# Designing a minibinder for the tail of an Impact N-terminal domain

A tyrosine closes the target chain, its aromatic ring following two glutamates, a histidine and a glycine. This short tail is the main site for a 67-residue helical minibinder against an Impact N-terminal domain-containing protein from Opisthokonta. Nothing here is measured: all structures and binding effects are computational predictions.

Target sequence: LPTIHHGQSIIDRKSEFQGHLASICHQKQVQMVVNKLKENNKINSAKHNIVAYRLETGDGKVIGDSFDDGEHQAVGRMLHVLEQIDARNVMVVVIRWFGNILLGPDRFKPINTCTGDILEEHGY

Starting binder: NIPELPEIYRMAKGAKTAGERERAIRSLVLLYKNSDAEMRRRVVKVIEKFAKKWGLDADAIKARFNQ

Here is the predicted structure of the unmutated complex.
């Protein structure tokens, strides 16, 4: 199980967003990290978690994917952040706790900020 | 003890004086010297970011890896 690093929370109009990062070498580790995060009751009760990863394979090619537990519209944006900086051998999970104010499209900014910030702190 | 890269990153981000910036640079150089190739690449990326931010010569900082 890779080490999971936890970023600072961002509060945006009462919703809380927090990024989590792990260095990975195999795509099977992605689900292991998600399962480990969900052992925490606060994370497990969160409204959404959005996952993106990118891996460099042995032949130098890069594979990547993203997914969430209920809304596919946010997933491509996180993966795009990883692509823009060419981050490799890493995954990011953004956890959102709903604050009873609907953000609509504005929710993508804190998701992207969490993703970018934790990647930069770790030198990706 | 050598601080981890995100700790050094946060120290550098909050550094306002030349002394604080030099402390962050020393920590980055020390971390590089004690790291494998993958971590070294990440350390170099952080050096380049803050050298640009502070108007410093990144190559001069990297020259310290051999000291």
């Amino acid at each position: 199980l890779p080490t999971i690093h936890h970023g600072q929370s961002i509060i945006d109009r009462k919703s809380e967003f927090q990024g989590h990062l792990a260095s990975i070498c195999h795509q099977k580790q992605v689900q292991m990290v998600v399962n480990k995060l969900k052992e925490n009751n606060k994370i497990n009760s969160a409204k959404h978690n959005i996952v993106a990863y990118r891996l460099e394979t042995g032949d130098g090619k890069v594979i990547g994917d993203s997914f969430d537990d209920g809304e596919h519209q946010a997933v491509g944006r996180m993966l795009h952040v990883l692509e823009q900086i060419d981050a490799r051998n890493v995954m990011v999970v953004v956890i959102r706790w709903f604050g009873n104010i609907l953000l609509g499209p504005d929710r993508f900014k804190p998701i992207n900020t969490c993703t970018g910030d934790i990647l930069e702190e770790h030198g990706y | 003890n050598i601080p981890e890269l995100p700790e050094i990153y946060r120290m550098a981000k909050g550094a306002k004086t030349a002394g604080e910036r030099e402390r962050a640079i020393r920590s980055l150089v020390l971390l590089y010297k004690n790291s494998d190739a993958e971590m070294r690449r990440r350390v170099v990326k952080v050096i380049e970011k803050f050298a640009k931010k502070w108007g410093l010569d990144a190559d001069a900082i990297k020259a310290r890896f051999n000291q």

The target's Glu120, Glu121 and His122 finish a helix, and Gly123 and Tyr124 trail from it as a loop. From the binder's first helix, Leu5, Pro6, Tyr9 and Arg10 meet the helical part. From its third helix, Arg42 and Lys45 reach the loop, while Lys49 pairs with the target's Glu120.

Every change is made in the binder. Each mutant is built on the running best and compared with it, beginning with the starting binder.

## Around the target's His122 and Tyr124

Q: Does changing Pro6 to His hurt predicted binding?

A: Yes, it hurts badly, and the starting binder remains the running best. Pro6, in the first helix, rests against the target's Glu121 and His122. With histidine there, no reliable binding arrangement emerges. Proline's compact ring probably fits a space too tight for a larger, more polar imidazole.

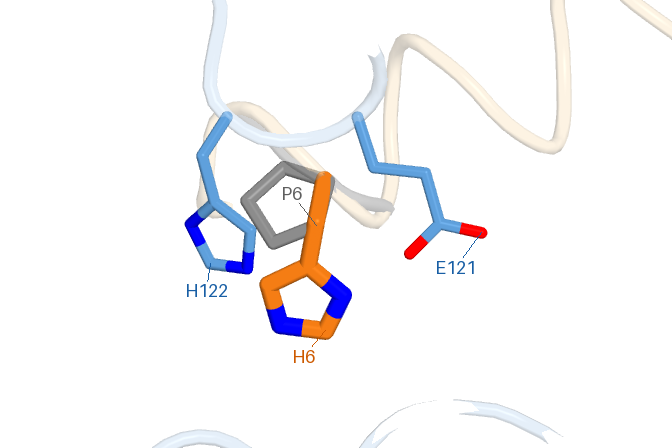
Pro6 to His is laid onto the earlier pose beside the target's Glu121 and His122, with the old side chain gray, the new one orange and target residues blue. The close-ups each come from a single predicted structure, whose polar contacts are dashed; the discussion ignores those that don't recur across predictions.

Q: Do Asp36 to Asn and Lys49 to Arg together bring about stronger binding than that of the running best?

A: Yes, stronger binding is predicted, and both changes carry forward. Position 36 lies in a loop and has no lasting target contact in either form. In the third helix, Lys49 forms a salt bridge with the target's Glu120, whereas Arg49 hydrogen bonds to the backbone of Tyr124. Arginine's longer reach may suit the chain end, and losing Asp36 makes the binder less negative toward an acidic site. Since the changes arrive together, neither can take the credit alone.

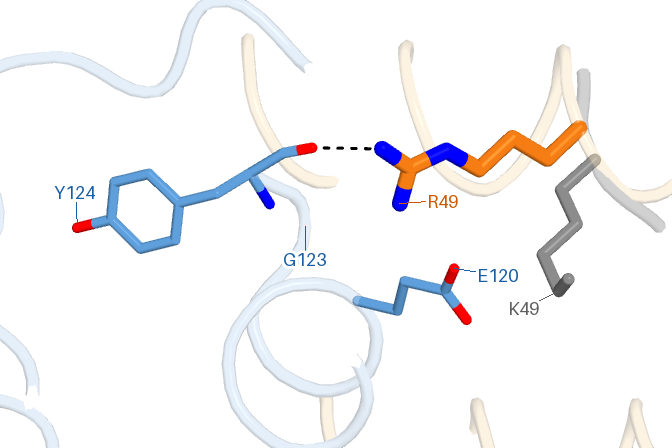
Lys49 to Arg is shown with the target's Glu120, Gly123 and Tyr124.

Q: Where does the Arg42 to Lys mutant land relative to the running best?

A: Below it in predicted binding, so Arg42 stays. This third-helix arginine lies against the target's Gly123 and Tyr124 and donates a hydrogen bond to the backbone of His122. Lysine keeps the packing and the positive charge but loses that bond. Charge alone therefore seems insufficient, and the reach and shape of the guanidinium group probably matter.

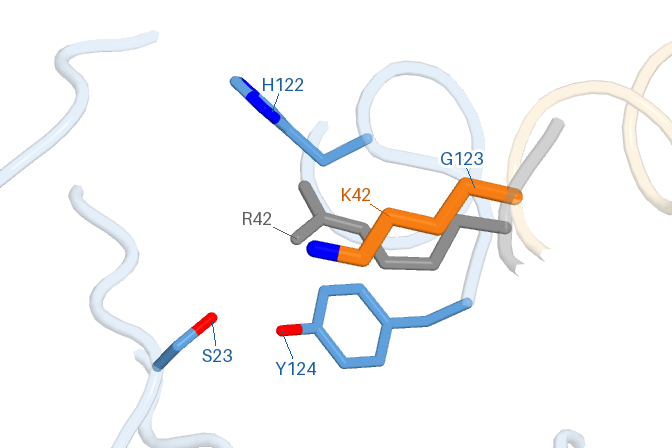
Arg42 to Lys is shown with the target's Ser23, His122, Gly123 and Tyr124.

Q: Is Leu5 to Val favourable or unfavourable for binding?

A: Favourable, by prediction, and Val5 joins the running best. Both side chains sit early in the first helix and pack against the target's His122, so the contacts do not explain the gain. Possibly the shorter valine covers the histidine while letting the helix settle more comfortably.

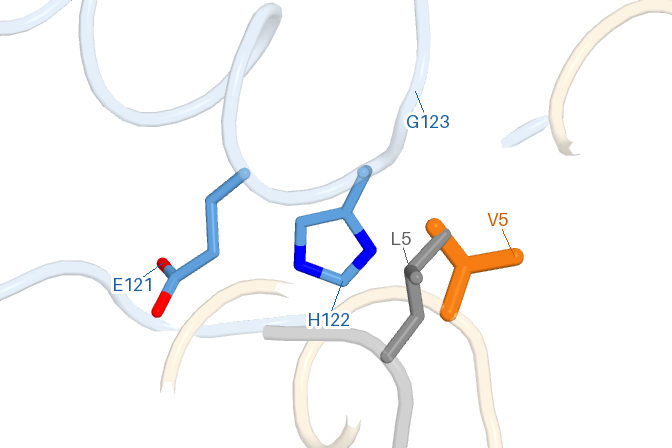
Leu5 to Val is shown with the target's Glu121, His122 and Gly123.

## The target's Glu120 and the edges of the interface

Q: What does Arg26 to Glu do to complex formation with the target?

A: It is predicted to leave complex formation about the same, and the change is not kept. Position 26 is in the binder's second helix, where neither residue makes steady contact with the target. Even a charge reversal appears to matter little this far from the site.

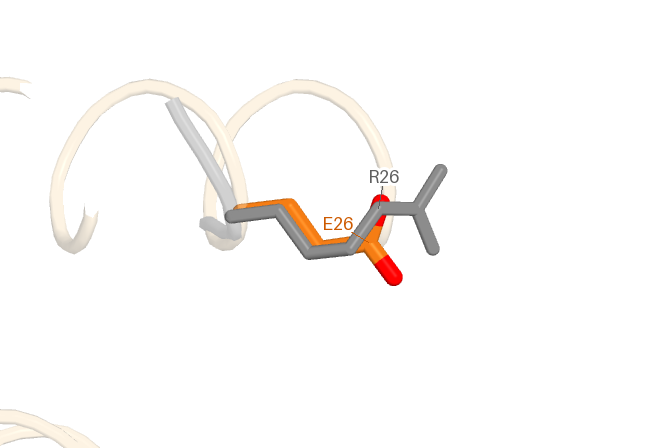
Arg26 to Glu is shown, with no target residue close enough to be drawn.

Q: Relative to the running best, is the Tyr9 to Phe mutant a tighter or a looser binder?

A: Much looser, in the prediction, so Tyr9 stays. Its ring extends from the first helix across the target's Glu120 and Glu121, and it hydrogen bonds to Glu120. Phenylalanine lacks only the hydroxyl, yet the mutant cannot be placed on the target with confidence. A wholly nonpolar ring may be a poor neighbour for these carboxylates.

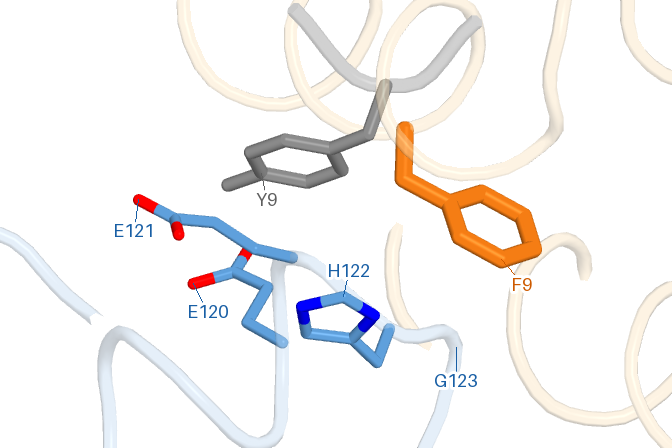
Tyr9 to Phe is shown with the target's Glu120, Glu121, His122 and Gly123.

Q: Do Asn1 to Gln, Lys53 to Arg and Asp57 to Ser together hurt binding?

A: No, they are predicted to help, and all three carry forward. Positions 1 and 57 are in loops, and position 53 is in the third helix. None holds a steady target contact before or after, so direct contacts leave the result unexplained. Removing the negative charge of Asp57 could help near an acidic site, but the mutant does not separate the three effects.

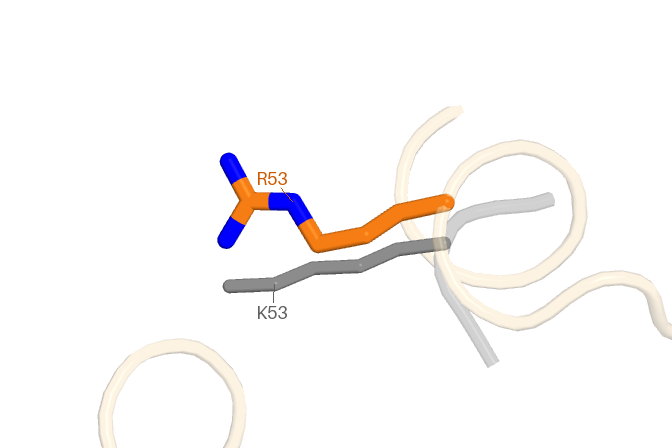
Lys53 to Arg is shown, with no target residue near enough to appear.

Q: Do Tyr9 to Phe and Lys45 to Ala bring about stronger binding than that of the running best?

A: No, predicted binding weakens sharply, and neither is kept. In the running best, Tyr9 bonds to the target's Glu120, while Lys45 in the third helix lies along Tyr124 and hydrogen bonds to the backbone of Ile85. Alanine is too short for either role, and no convincing complex is found. However, Phe9 alone already causes a large loss, so this mutant says little about Lys45 itself.

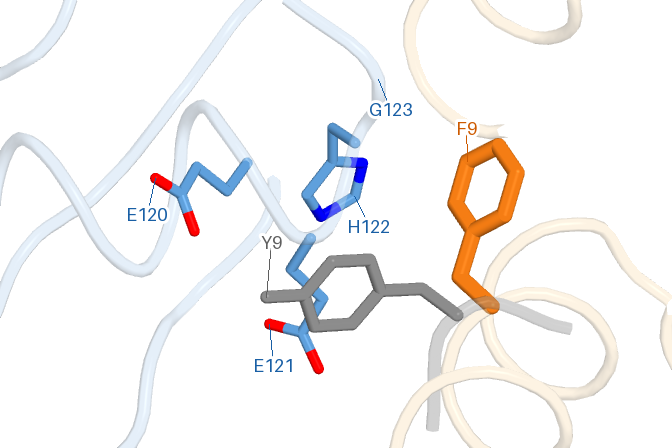
Tyr9 to Phe is laid onto the earlier pose beside the target's Glu120, Glu121, His122 and Gly123.

Q: Where does the Val46 to Ala mutant land relative to the running best?

A: Far below it in predicted binding, and Val46 is retained. This third-helix valine only grazes the target's Gly123, yet the alanine mutant has no well-defined position on the target. So light a contact hardly explains the loss. The branched side chain may fill space beside the glycine or support the binder's own packing.

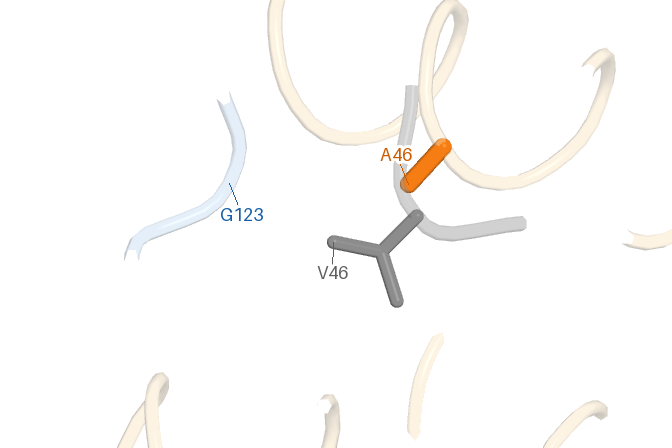
Val46 to Ala is shown with the target's Gly123.

## The binder's basic side chains

Q: Is the combination of Arg10 to Leu, Arg42 to Met and Arg49 to Phe favourable or unfavourable for binding?

A: Strongly unfavourable, as computed, and all three arginines stay. Arg10, in the first helix, forms a salt bridge with the target's Glu121. Arg42 bonds to the His122 backbone, and Arg49 bonds to the Tyr124 backbone while now also leaning on Glu120. The mutant yields no dependable binding geometry. Hydrophobic replacements offer neither positive charge nor side-chain hydrogen bond donors, a likely cause, though the loss cannot be divided among them.

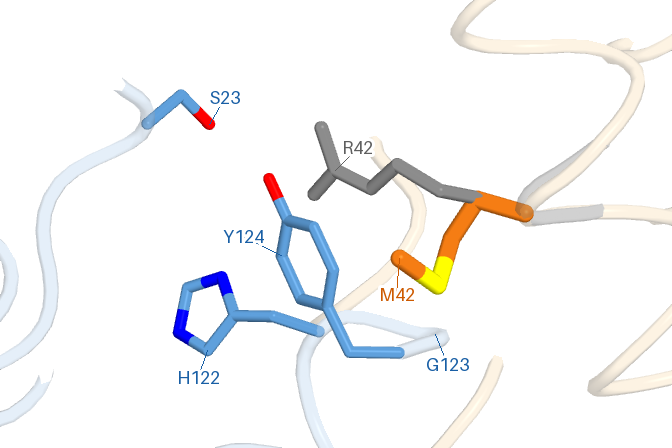
Arg42 to Met is laid onto the earlier pose beside the target's Ser23, His122, Gly123 and Tyr124.

Q: What do Arg10 to Lys, Arg42 to Asn and Lys45 to Met do to complex formation?

A: Complex formation is predicted to be heavily disfavoured, and the running best stands. The original side chains engage the target's Glu121, the His122 backbone and the Ile85 backbone, respectively, whereas the mutant has no trustworthy placement. Lys10 keeps its charge, but Asn42 is short and neutral, and Met45 cannot donate lysine's hydrogen bond. Any of these changes could contribute.

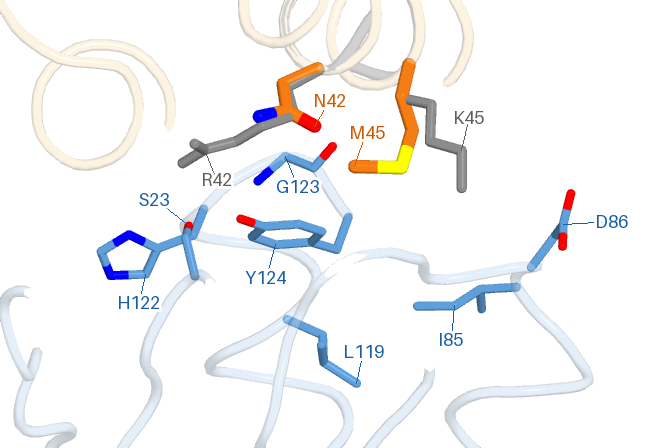
Lys45 to Met and Arg42 to Asn are laid onto the earlier pose beside the target's Ser23, Ile85, Asp86, Leu119, His122, Gly123 and Tyr124.

Q: Relative to the running best, is the Arg49 to Ile mutant a tighter or a looser binder?

A: It is expected to be far looser, so Arg49 remains. Arginine passes along the target's Glu120 to reach the Tyr124 backbone, and with isoleucine the modelled complex becomes uncertain. Lysine and arginine each find a polar partner from this position, suggesting that it needs a long, positive side chain.

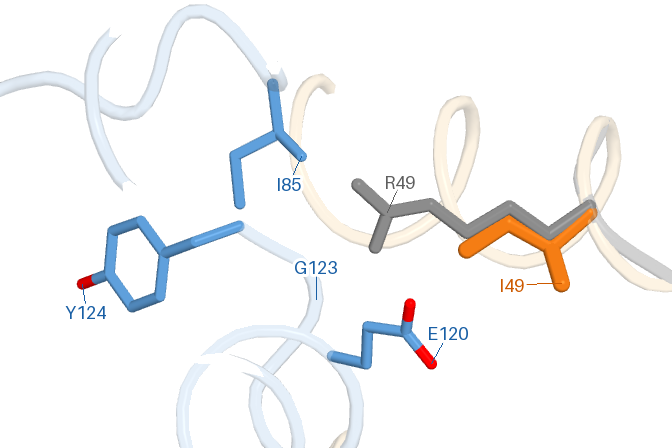
Arg49 to Ile is laid onto the earlier pose beside the target's Ile85, Glu120, Gly123 and Tyr124.

## Packing along the target's Glu121, His122 and Gly123

Q: Does changing Val5 to Tyr hurt predicted binding?

A: Yes, severely, and Val5 stays. Valine sits against the target's His122, while the tyrosine mutant finds no clear way to dock. With valine ahead of leucine and tyrosine well behind, this position seems to prefer a small aliphatic group, perhaps because room is limited.

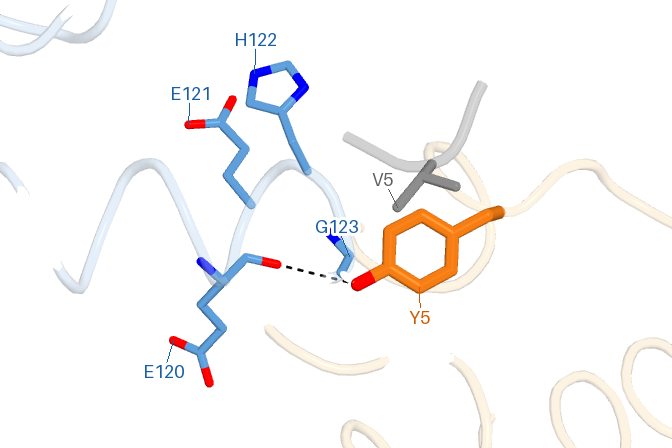
Val5 to Tyr is shown with the target's Glu120, Glu121, His122 and Gly123.

Q: Does Val46 to Thr bring about stronger binding than that of the running best?

A: Yes, stronger binding is predicted, and Thr46 carries forward. Like valine, threonine just brushes the target's Gly123, so no new contact at this position accounts for the gain. It preserves the branched shape that alanine lacks, and its hydroxyl may be more at home beside exposed backbone.

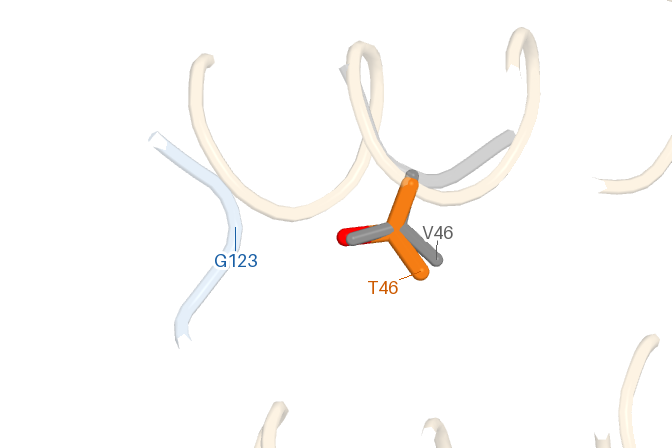
Val46 to Thr is shown with the target's Gly123.

Q: Where does a mutant combining Tyr9 to Phe and Arg42 to Lys land relative to the running best?

A: Far below it in predicted binding, and neither change is adopted. In this running best, Arg42 hydrogen bonds to the target's Tyr124 as well as the His122 backbone. Tyr9 packs on Glu120 and Glu121 without its earlier hydrogen bond, so that bond may not be the whole reason tyrosine is preferred. The mutant gives no credible bound structure, in keeping with the loss each change causes alone.

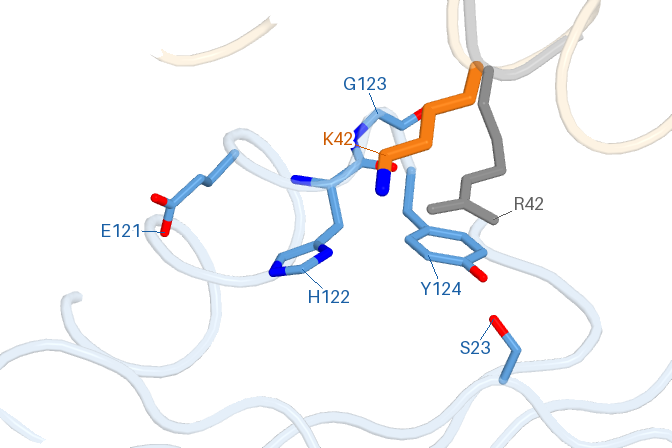
Arg42 to Lys is laid onto the earlier pose beside the target's Ser23, Glu121, His122, Gly123 and Tyr124.

Q: Is Pro6 to Phe favourable or unfavourable for binding?

A: Very unfavourable, by prediction, and Pro6 is kept. Proline nestles against the target's Glu121 and His122, and phenylalanine leaves the binder's placement unresolved. Polar histidine and nonpolar phenylalanine fare alike, which points to bulk, or to the loss of proline's backbone constraint, more than to polarity.

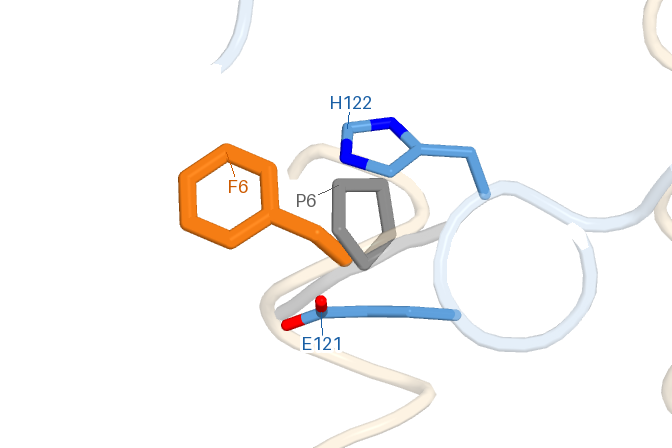
Pro6 to Phe is laid onto the earlier pose beside the target's Glu121 and His122.

## What the target wants from a binder

The best design overall carries Asn1 to Gln, Leu5 to Val, Asp36 to Asn, Val46 to Thr, Lys49 to Arg, Lys53 to Arg and Asp57 to Ser. It is predicted to bind far better than the starting binder, with a confidently modelled interface. In this complex, Arg53 also forms a salt bridge with the target's Glu120, a contact absent when it was introduced.

Final binder: QIPEVPEIYRMAKGAKTAGERERAIRSLVLLYKNSNAEMRRRVVKTIERFAKRWGLSADAIKARFNQ

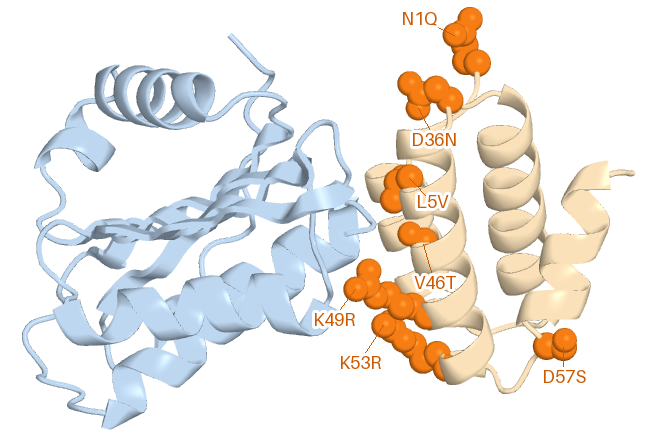
The whole final complex is shown with the target pale blue, the binder pale orange and the side chains that differ from the start as orange spheres.

On the binder's first helix, the predictions favor compact Val5 and Pro6 against the target's His122, with Tyr9 and its hydroxyl beside the glutamates. On the third helix, they favor Arg42 for the target's His122 backbone and Tyr124, a long, positive side chain such as Arg49 toward the chain end, and small, branched Thr46 next to Gly123. The binder's Arg10, Lys45 and Arg53 complete the interface at Glu121, Ile85 and Glu120, respectively, although none is tested alone.

The predictions argue against aromatic rings at binder positions 5 and 6, phenylalanine at 9, lysine at 42, alanine at 46 and a hydrophobic residue at 49. Overall, they favor close packing by small side chains, surrounded by long, positive ones that reach the tail's carboxylates and exposed backbone.